The target is the sulfurtransferase complex subunit TusB from Nitrospirota.

Target sequence: MKTLHILRKTSEPIALEAIQSDPRAAVLLIQDAVLTKGVFPVETYACREDLDARGIDRSFRPVDYNDIARLIVEYDRVITW

Starting nanobody, numbered sequentially along the chain: QVQLVESGGGLVQAGGSLRLSCAASGSISNINNMGWYRQAPGKQRELVAAIHTSGITVYADSVKGRFTISRDNAKNTVYLQMNSLKPGDTAVYYCNLGKWEGNTRNKYWGQGTQVTVSS

Structure prediction before any mutation:
Amino acid sequence: MKTLHILRKTSEPIALEAIQSDPRAAVLLIQDAVLTKGVFPVETYACREDLDARGIDRSFRPVDYNDIARLIVEYDRVITW
Amino acid sequence: QVQLVESGGGLVQAGGSLRLSCAASGSISNINNMGWYRQAPGKQRELVAAIHTSGITVYADSVKGRFTISRDNAKNTVYLQMNSLKPGDTAVYYCNLGKWEGNTRNKYWGQGTQVTVSS
Repeated sequence: MKTLHILRKTSEPIALEAIQSDPRAAVLLIQDAVLTKGVFPVETYACREDLDARGIDRSFRPVDYNDIARLIVEYDRVITW
Repeated sequence: QVQLVESGGGLVQAGGSLRLSCAASGSISNINNMGWYRQAPGKQRELVAAIHTSGITVYADSVKGRFTISRDNAKNTVYLQMNSLKPGDTAVYYCNLGKWEGNTRNKYWGQGTQVTVSS
């Protein structure tokens, strides 16, 4: 089972624990979560619009709205934090 | 309970066309997406096409330009028009519905309909 975790903030301790315990997980950063300074142990995407709005041009794997729709459809489960 | 009823599968010669339908009923509030997956013998189930509530469509590369997904929102029904069929499209096609249940998007599946493309 592949789970996509959508984070909206830079500090989500319970989400981080869930992500670290799941080797099949992936992360999508949206809103202020794109400001995260570290790395995750799994594939990590970031919303391009949210990166652009905050002046961040080289962080994570940028994805646009079409890419995000594909990610949400393709993962077995999606959890928002 | 979510119920998904597929129709339109069958046997067709290569180059032919089929149209699949899937009607959703039951507990179907908060739909995120509807679509089609397929599974050939000995292979993993793979996404074929999906339509998001925003209208964004997603296609597997192997079907782009040949398959078209559409949705009738009033009937909660999704369609897959399959043109220029190839023997490699032979599989069981599963209707899929994704819906939000709180903060989790879960997937629901139909029973599947066989599509067989003869050479």

All structures and binding effects here are computational predictions, with no experimental measurements behind them.

The R105F variant's predicted affinity sinks far below that of the starting design. The binder's Arg105, in CDR3, hydrogen-bonds through its side chain to the backbone of target Ile72, Tyr75 and Asp76. It also rests against target Val78 and pairs with it backbone to backbone. Phenylalanine has no side-chain donors, which may be why the variant has no reliably modelled pose. The starting sequence remains the working design.

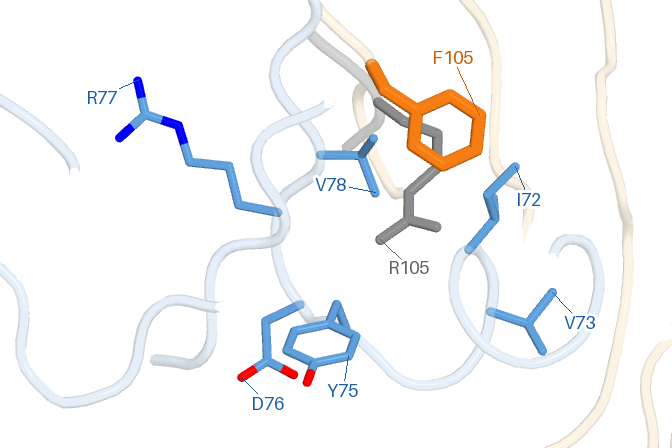
R105F near target Ile72, Tyr75, Asp76 and Val78, with the old side chain in gray, the new one in orange and target residues in blue. Dashes in these pictures mark polar contacts in a single prediction; the text follows the consensus of the predictions, so the two can differ.

Predicted binding strength for the N32Y variant is far lower than for the working design. The binder's Asn32, in CDR1, only grazes target Ile72, and with tyrosine there the complex cannot be modelled with confidence. Such a faint contact does not explain the loss, though a large ring may crowd the site or disturb the loop.

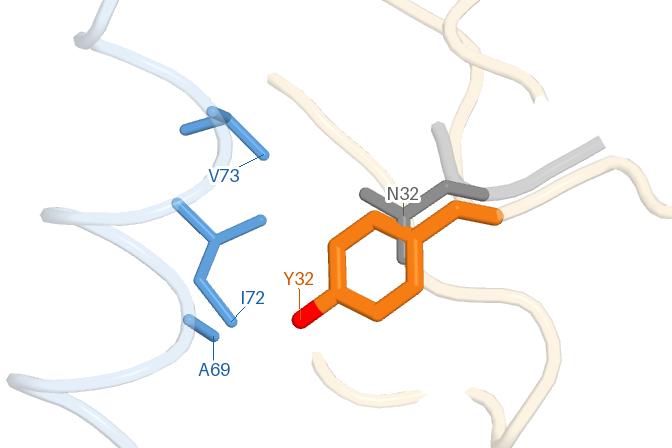
N32Y beside target Ala69, Ile72 and Val73.

With V58Y in place, the binder is predicted to underperform the working design. Valine and tyrosine both lie against target Arg70 from this CDR2 position, but in the variant the binder's His52 and Ile56 lose contact with target Ala69. The larger ring may be holding its neighbours away from the helix.

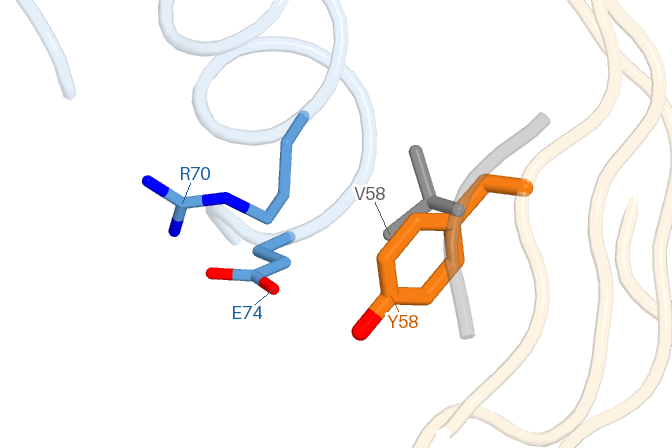
V58Y with target Arg70 and Glu74.

Under R105E, the computed affinity moves sharply downward, and no dependable pose emerges. Arginine's positive tip suits the backbone carbonyl oxygens around the end of the target helix. Glutamate carries the opposite charge and cannot donate hydrogen bonds to them, so it is probably a poor match for that site.

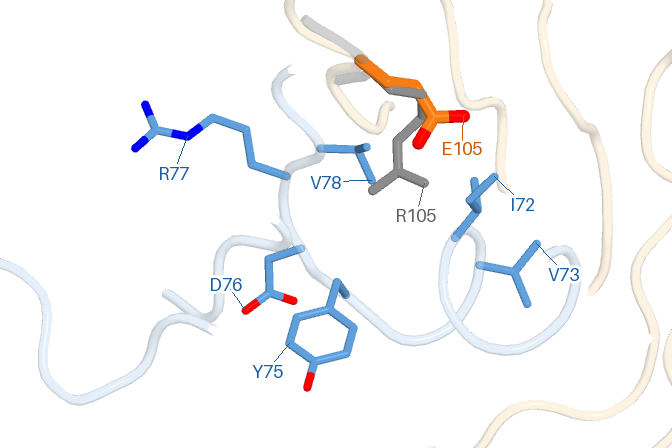
R105E near target Ile72, Tyr75, Asp76 and Val78.

K107D, in CDR3, is predicted to strongly disfavor binding. The binder's Lys107 donates hydrogen bonds to the backbone of target Val73 and Tyr75 and lies against Asp76. The variant's placement is uncertain, but aspartate would remove the donor and bring a negative charge close to an acidic target residue.

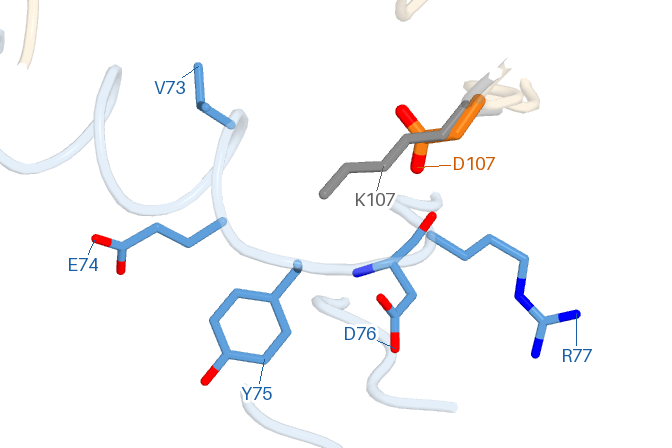
K107D, laid onto the earlier design's pose, near target Val73, Tyr75 and Asp76.

In the predictions, R105M appears to compromise binding severely, again leaving no trustworthy pose. Methionine is long and flexible like arginine, but lacks its charge and donor groups. Reach alone seems insufficient to replace the bonds to the target backbone.

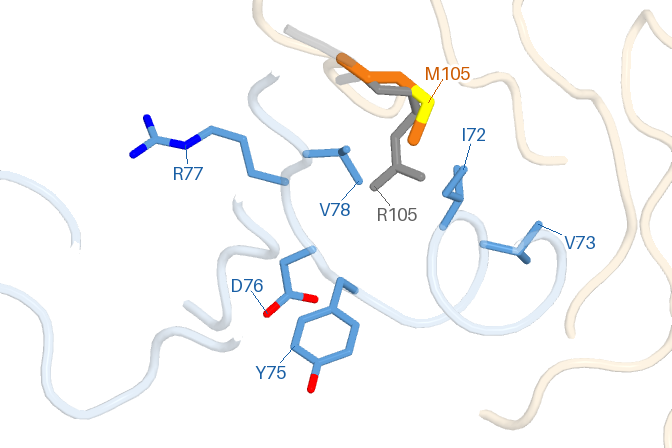
R105M near target Ile72, Tyr75, Asp76 and Val78.

The variant combining N32D and R105V has a predicted affinity below the working design's. Binder Asp32 brushes target Ile72 as lightly as asparagine does. Val105 keeps the backbone pairing and packing with target Val78 but gives up arginine's side-chain hydrogen bonds, and the binder's Trp100 slips off Val78. The changes around position 105 are a plausible cause, though this variant cannot separate the substitutions.

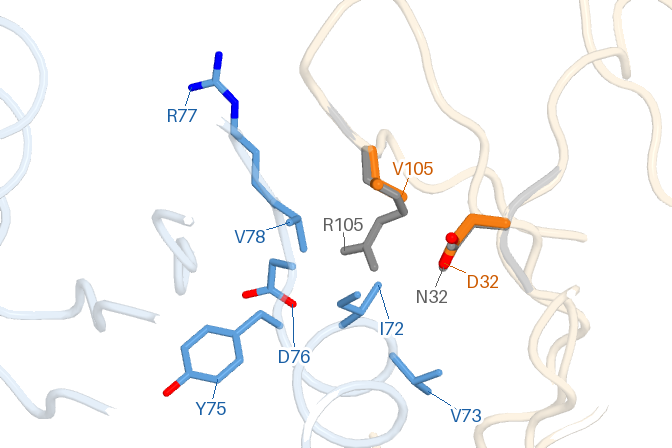
R105V, made together with N32D, near target Ile72, Tyr75, Asp76 and Val78.

Modelled binding strength for the V58A variant is far lower than for the working design. Alanine trims away much of the side chain that meets target Arg70, and the binder no longer finds a convincing placement. Since tyrosine also fares poorly, this position seems to suit a medium-sized side chain.

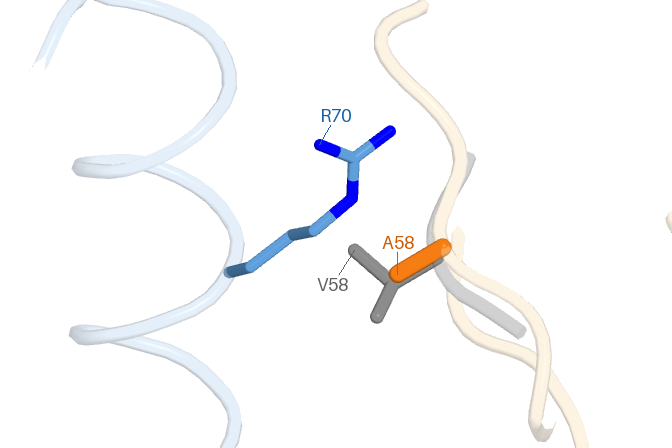
V58A beside target Arg70.

With T104V in place, the binder is predicted to outperform the working design. Thr104, in CDR3, sits against target Arg77, and valine keeps that contact while adding one with Ile79. The two side chains have nearly the same shape, so trading a hydroxyl for a methyl probably just gives this target strand a better nonpolar partner. T104V is carried forward.

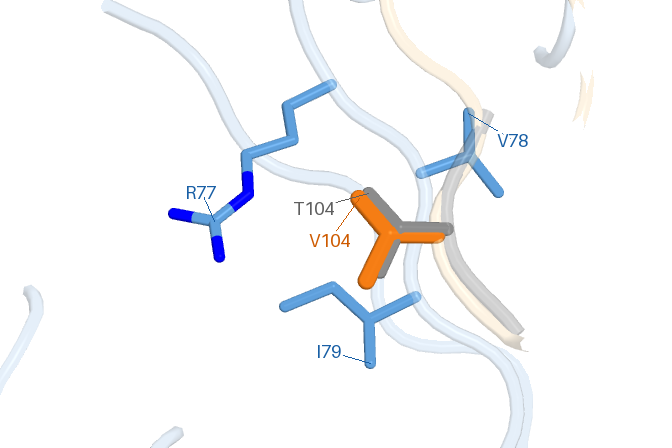
T104V along target Arg77, Val78 and Ile79.

Under H52F and N106D together, the predicted affinity moves upward. In CDR2, His52 touches target Ala69, whereas phenylalanine spreads across Ala69, Ile72 and Val73 on the helix's nonpolar face. In CDR3, Asn106 hardly reaches target Arg77, whereas aspartate forms a salt bridge with it.

Nearby, the binder's Val58 takes over from Ile56 in contacting target Ala69, Asn103 loses the hydrogen bond from its backbone to target Thr80, and Arg105 loses its bond to target Asp76. Both substitutions make chemical sense, but neither can be credited alone. Both join the working design.

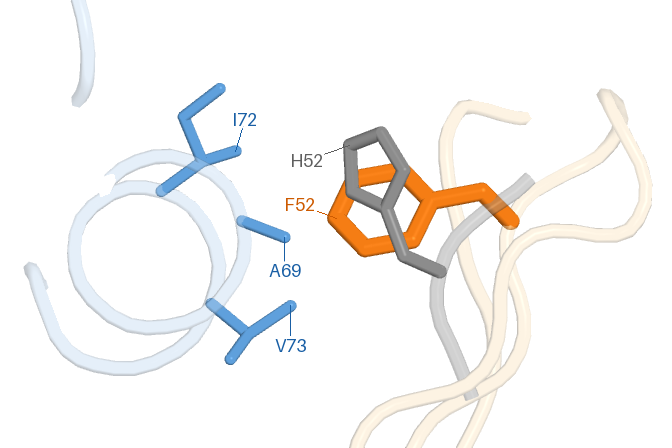
H52F, made together with N106D, beside target Ala69, Ile72 and Val73.

R105V, now on its own in the updated design, is predicted to strongly disfavor binding. Valine preserves the contacts with target Val78 but cannot bond to the backbone of Ile72 and Tyr75. The binder's Asn33 also leaves target Val73, Trp100 leaves Val78, and the Asp106 salt bridge breaks. New hydrogen bonds from binder Asn103 and Lys107 do not compensate, suggesting that arginine helps seat the surrounding interface.

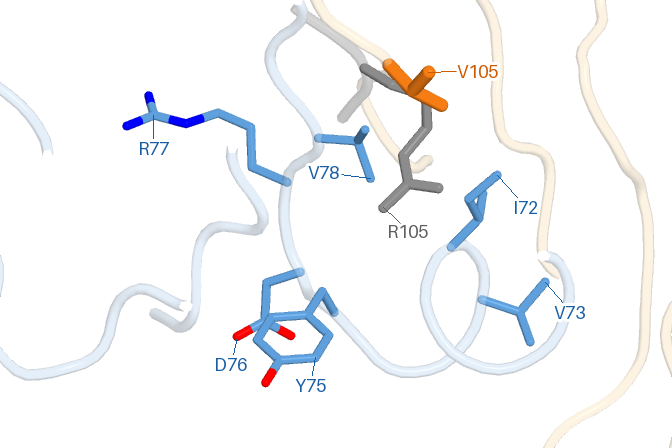
R105V near target Ile72, Tyr75 and Val78.

F52L appears to be about neutral for predicted binding. Leucine still covers target Ala69 and Val73 but falls short of Ile72, while the binder's Leu47 and Lys107 pick up contacts with target Glu74. A sizeable nonpolar group seems to suffice here, aromatic or not. The working design keeps Phe52.

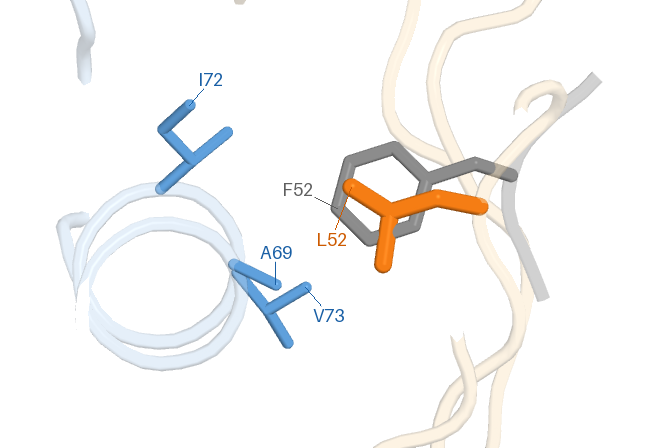
F52L beside target Ala69, Ile72 and Val73.

The N103L variant's predicted affinity drops below the working design's. Binder Asn103, in CDR3, bonds to the backbone of target Thr80 through both its main chain and its side chain. Leucine keeps the main-chain bond but replaces the other with simple packing. Binder Trp100 also loses Thr80 and Asn33 loses Val73, although Lys107 gains a bond to target Tyr75. The small polar amide probably fits this strand edge better.

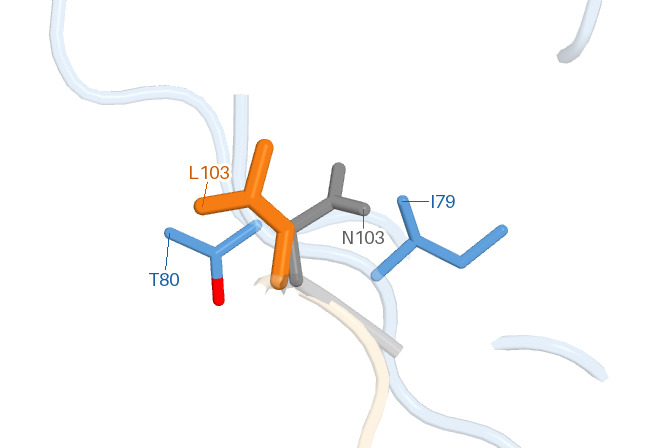
N103L beside target Ile79 and Thr80.

Computed binding strength for the Y59F variant is about level with the working design. This CDR2 residue hydrogen-bonds to target Arg70 through its own backbone, and phenylalanine does the same. The tyrosine hydroxyl seems to contribute little, and Tyr59 stays.

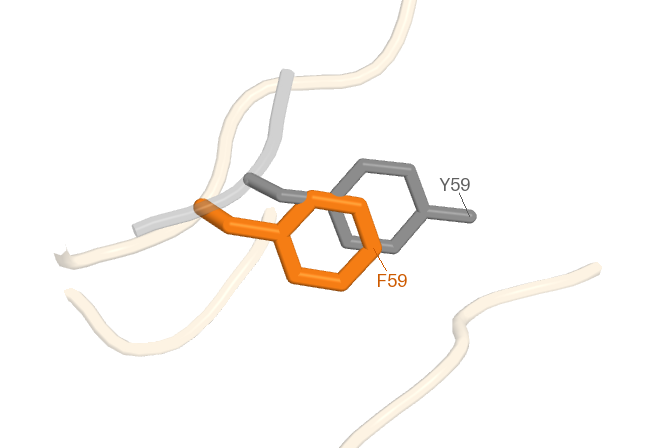
Y59F, with no target residue close enough to be drawn.

With N103T and R105M in place, the binder is predicted to fall far short of the working design. Thr103 bonds to target Thr80 through its main chain, but asparagine's side-chain bond is gone. Met105 nestles against target Ile72 and Val78 without arginine's bonds to Ile72 and Tyr75. Binder Lys107 now bonds to those backbone sites, while Asn33 loses target Val73. The result fits the earlier R105M variant, though N103T may share the cost.

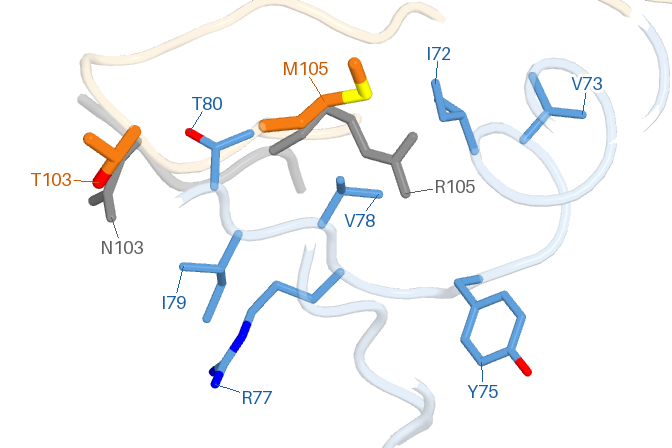
R105M and N103T near target Ile72, Tyr75, Val78 and Thr80.

Under N33F, the modelled affinity moves upward. Both asparagine and phenylalanine contact target Val73 from this CDR1 position, but the ring offers the valine a broader, nonpolar surface, which likely accounts for the gain. The binder's framework residue Leu47 also comes into contact with target Glu74. N33F enters the working design.

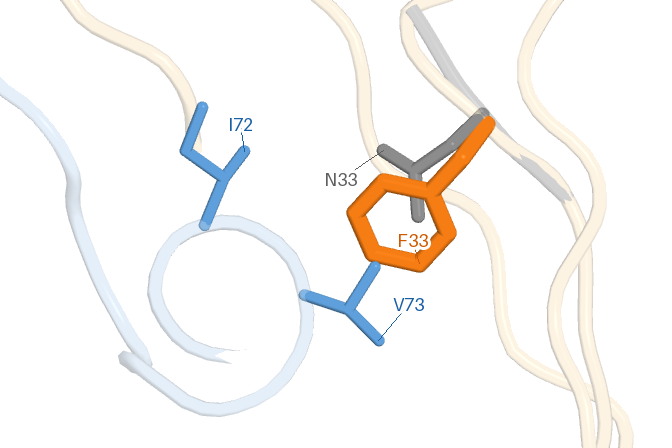
N33F beside target Ile72 and Val73.

F33A, at the same position, is predicted to strongly disfavor binding. Alanine scarcely reaches target Val73, and the binder's Arg105 loses its bond to target Tyr75 while settling against Ile72. Alanine is nonpolar too, so phenylalanine's advantage probably depends on having enough bulk to cover the valine.

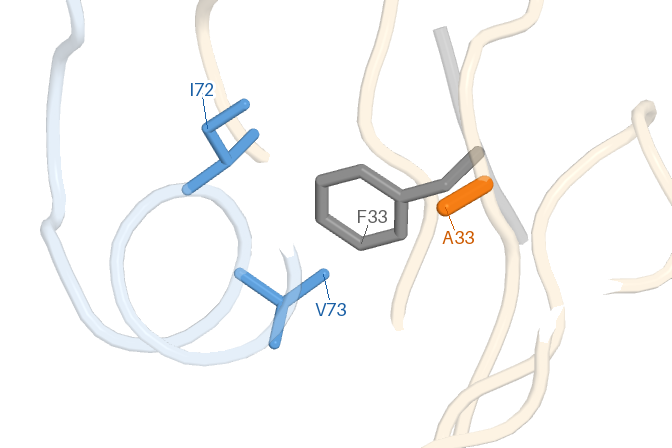
F33A beside target Ile72 and Val73.

F33T together with N103I appears to compromise predicted binding. Thr33 makes only glancing contact with target Val73. Ile103 keeps the backbone pairing with target Thr80 and leans on Ile79 and Trp81, but lacks asparagine's side-chain hydrogen bond. Each change resembles an earlier unfavorable one, and their separate shares are unknown.

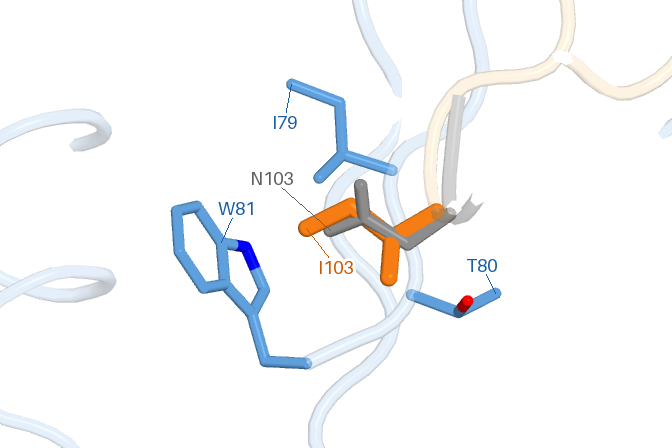
N103I, made together with F33T, near target Ile79, Thr80 and Trp81.

The variant combining F52Y and D106L has a predicted affinity roughly level with the working design's. Tyr52 keeps phenylalanine's packing and adds a hydrogen bond to the backbone of target Ala69. Leu106 exchanges the salt bridge with target Arg77 for packing against it, and binder Lys107 gains a bond to target Tyr75. A gain may be offsetting a loss, or both changes may be neutral. Neither is kept.

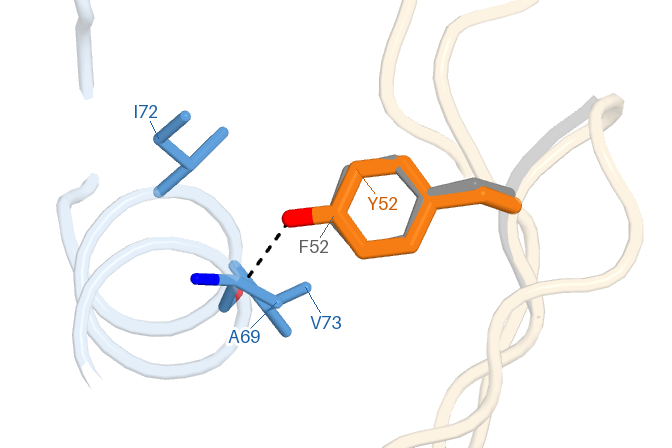
F52Y, made together with D106L, beside target Ala69, Ile72 and Val73.

The best design overall carries N33F, H52F, T104V and N106D. It is predicted to bind far better than the starting nanobody, and its interface is modelled with confidence.

Final sequence: QVQLVESGGGLVQAGGSLRLSCAASGSISNINFMGWYRQAPGKQRELVAAIFTSGITVYADSVKGRFTISRDNAKNTVYLQMNSLKPGDTAVYYCNLGKWEGNVRDKYWGQGTQVTVSS

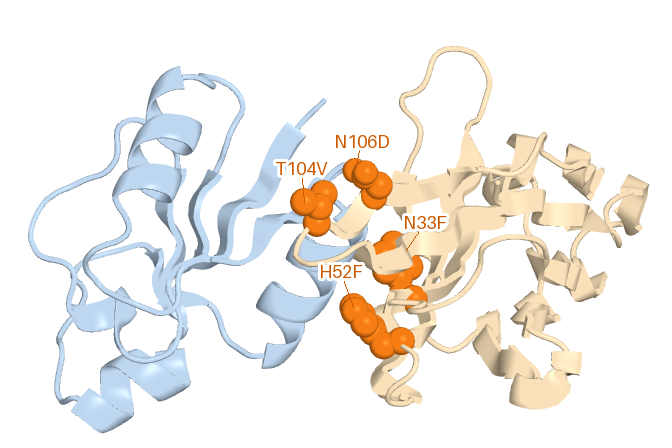
The whole final complex, with the target in pale blue, the binder in pale orange and the side chains that differ from the start as orange spheres.

The predictions favor a binder that covers the target's helix with nonpolar side chains and meets the exposed backbone beyond it with hydrogen bonds. On the helix, target Val73 is the centre, surrounded by binder Phe33, Tyr37, Leu47, Ala50 and Phe52. Position 33 does best with a bulky ring and poorly with small replacements, while position 52 accepts phenylalanine or leucine. Position 58, against target Ala69 and Arg70, prefers valine to both alanine and tyrosine.

Where the helix ends, the predictions favor long, positively charged donors. Binder Arg105 bonds to the backbone of target Ile72 and Tyr75, and every variant that replaces it fares worse. Lys107 serves a similar role at target Val73, next to Asp76.

Along the target strand from Arg77 to Thr80, the favored pattern is backbone pairing from binder positions 103 and 105, asparagine's polar side chain at 103, and a small nonpolar valine at 104, with Trp100 lying on target Val78 and Thr80. Asp106 supplies a salt bridge to target Arg77, though its own benefit is unproven. The changes to avoid, by these predictions, are removing Arg105, putting an acid at 107, making 103 hydrophobic, shrinking 33 or 58, and placing tyrosine at 32 or 58.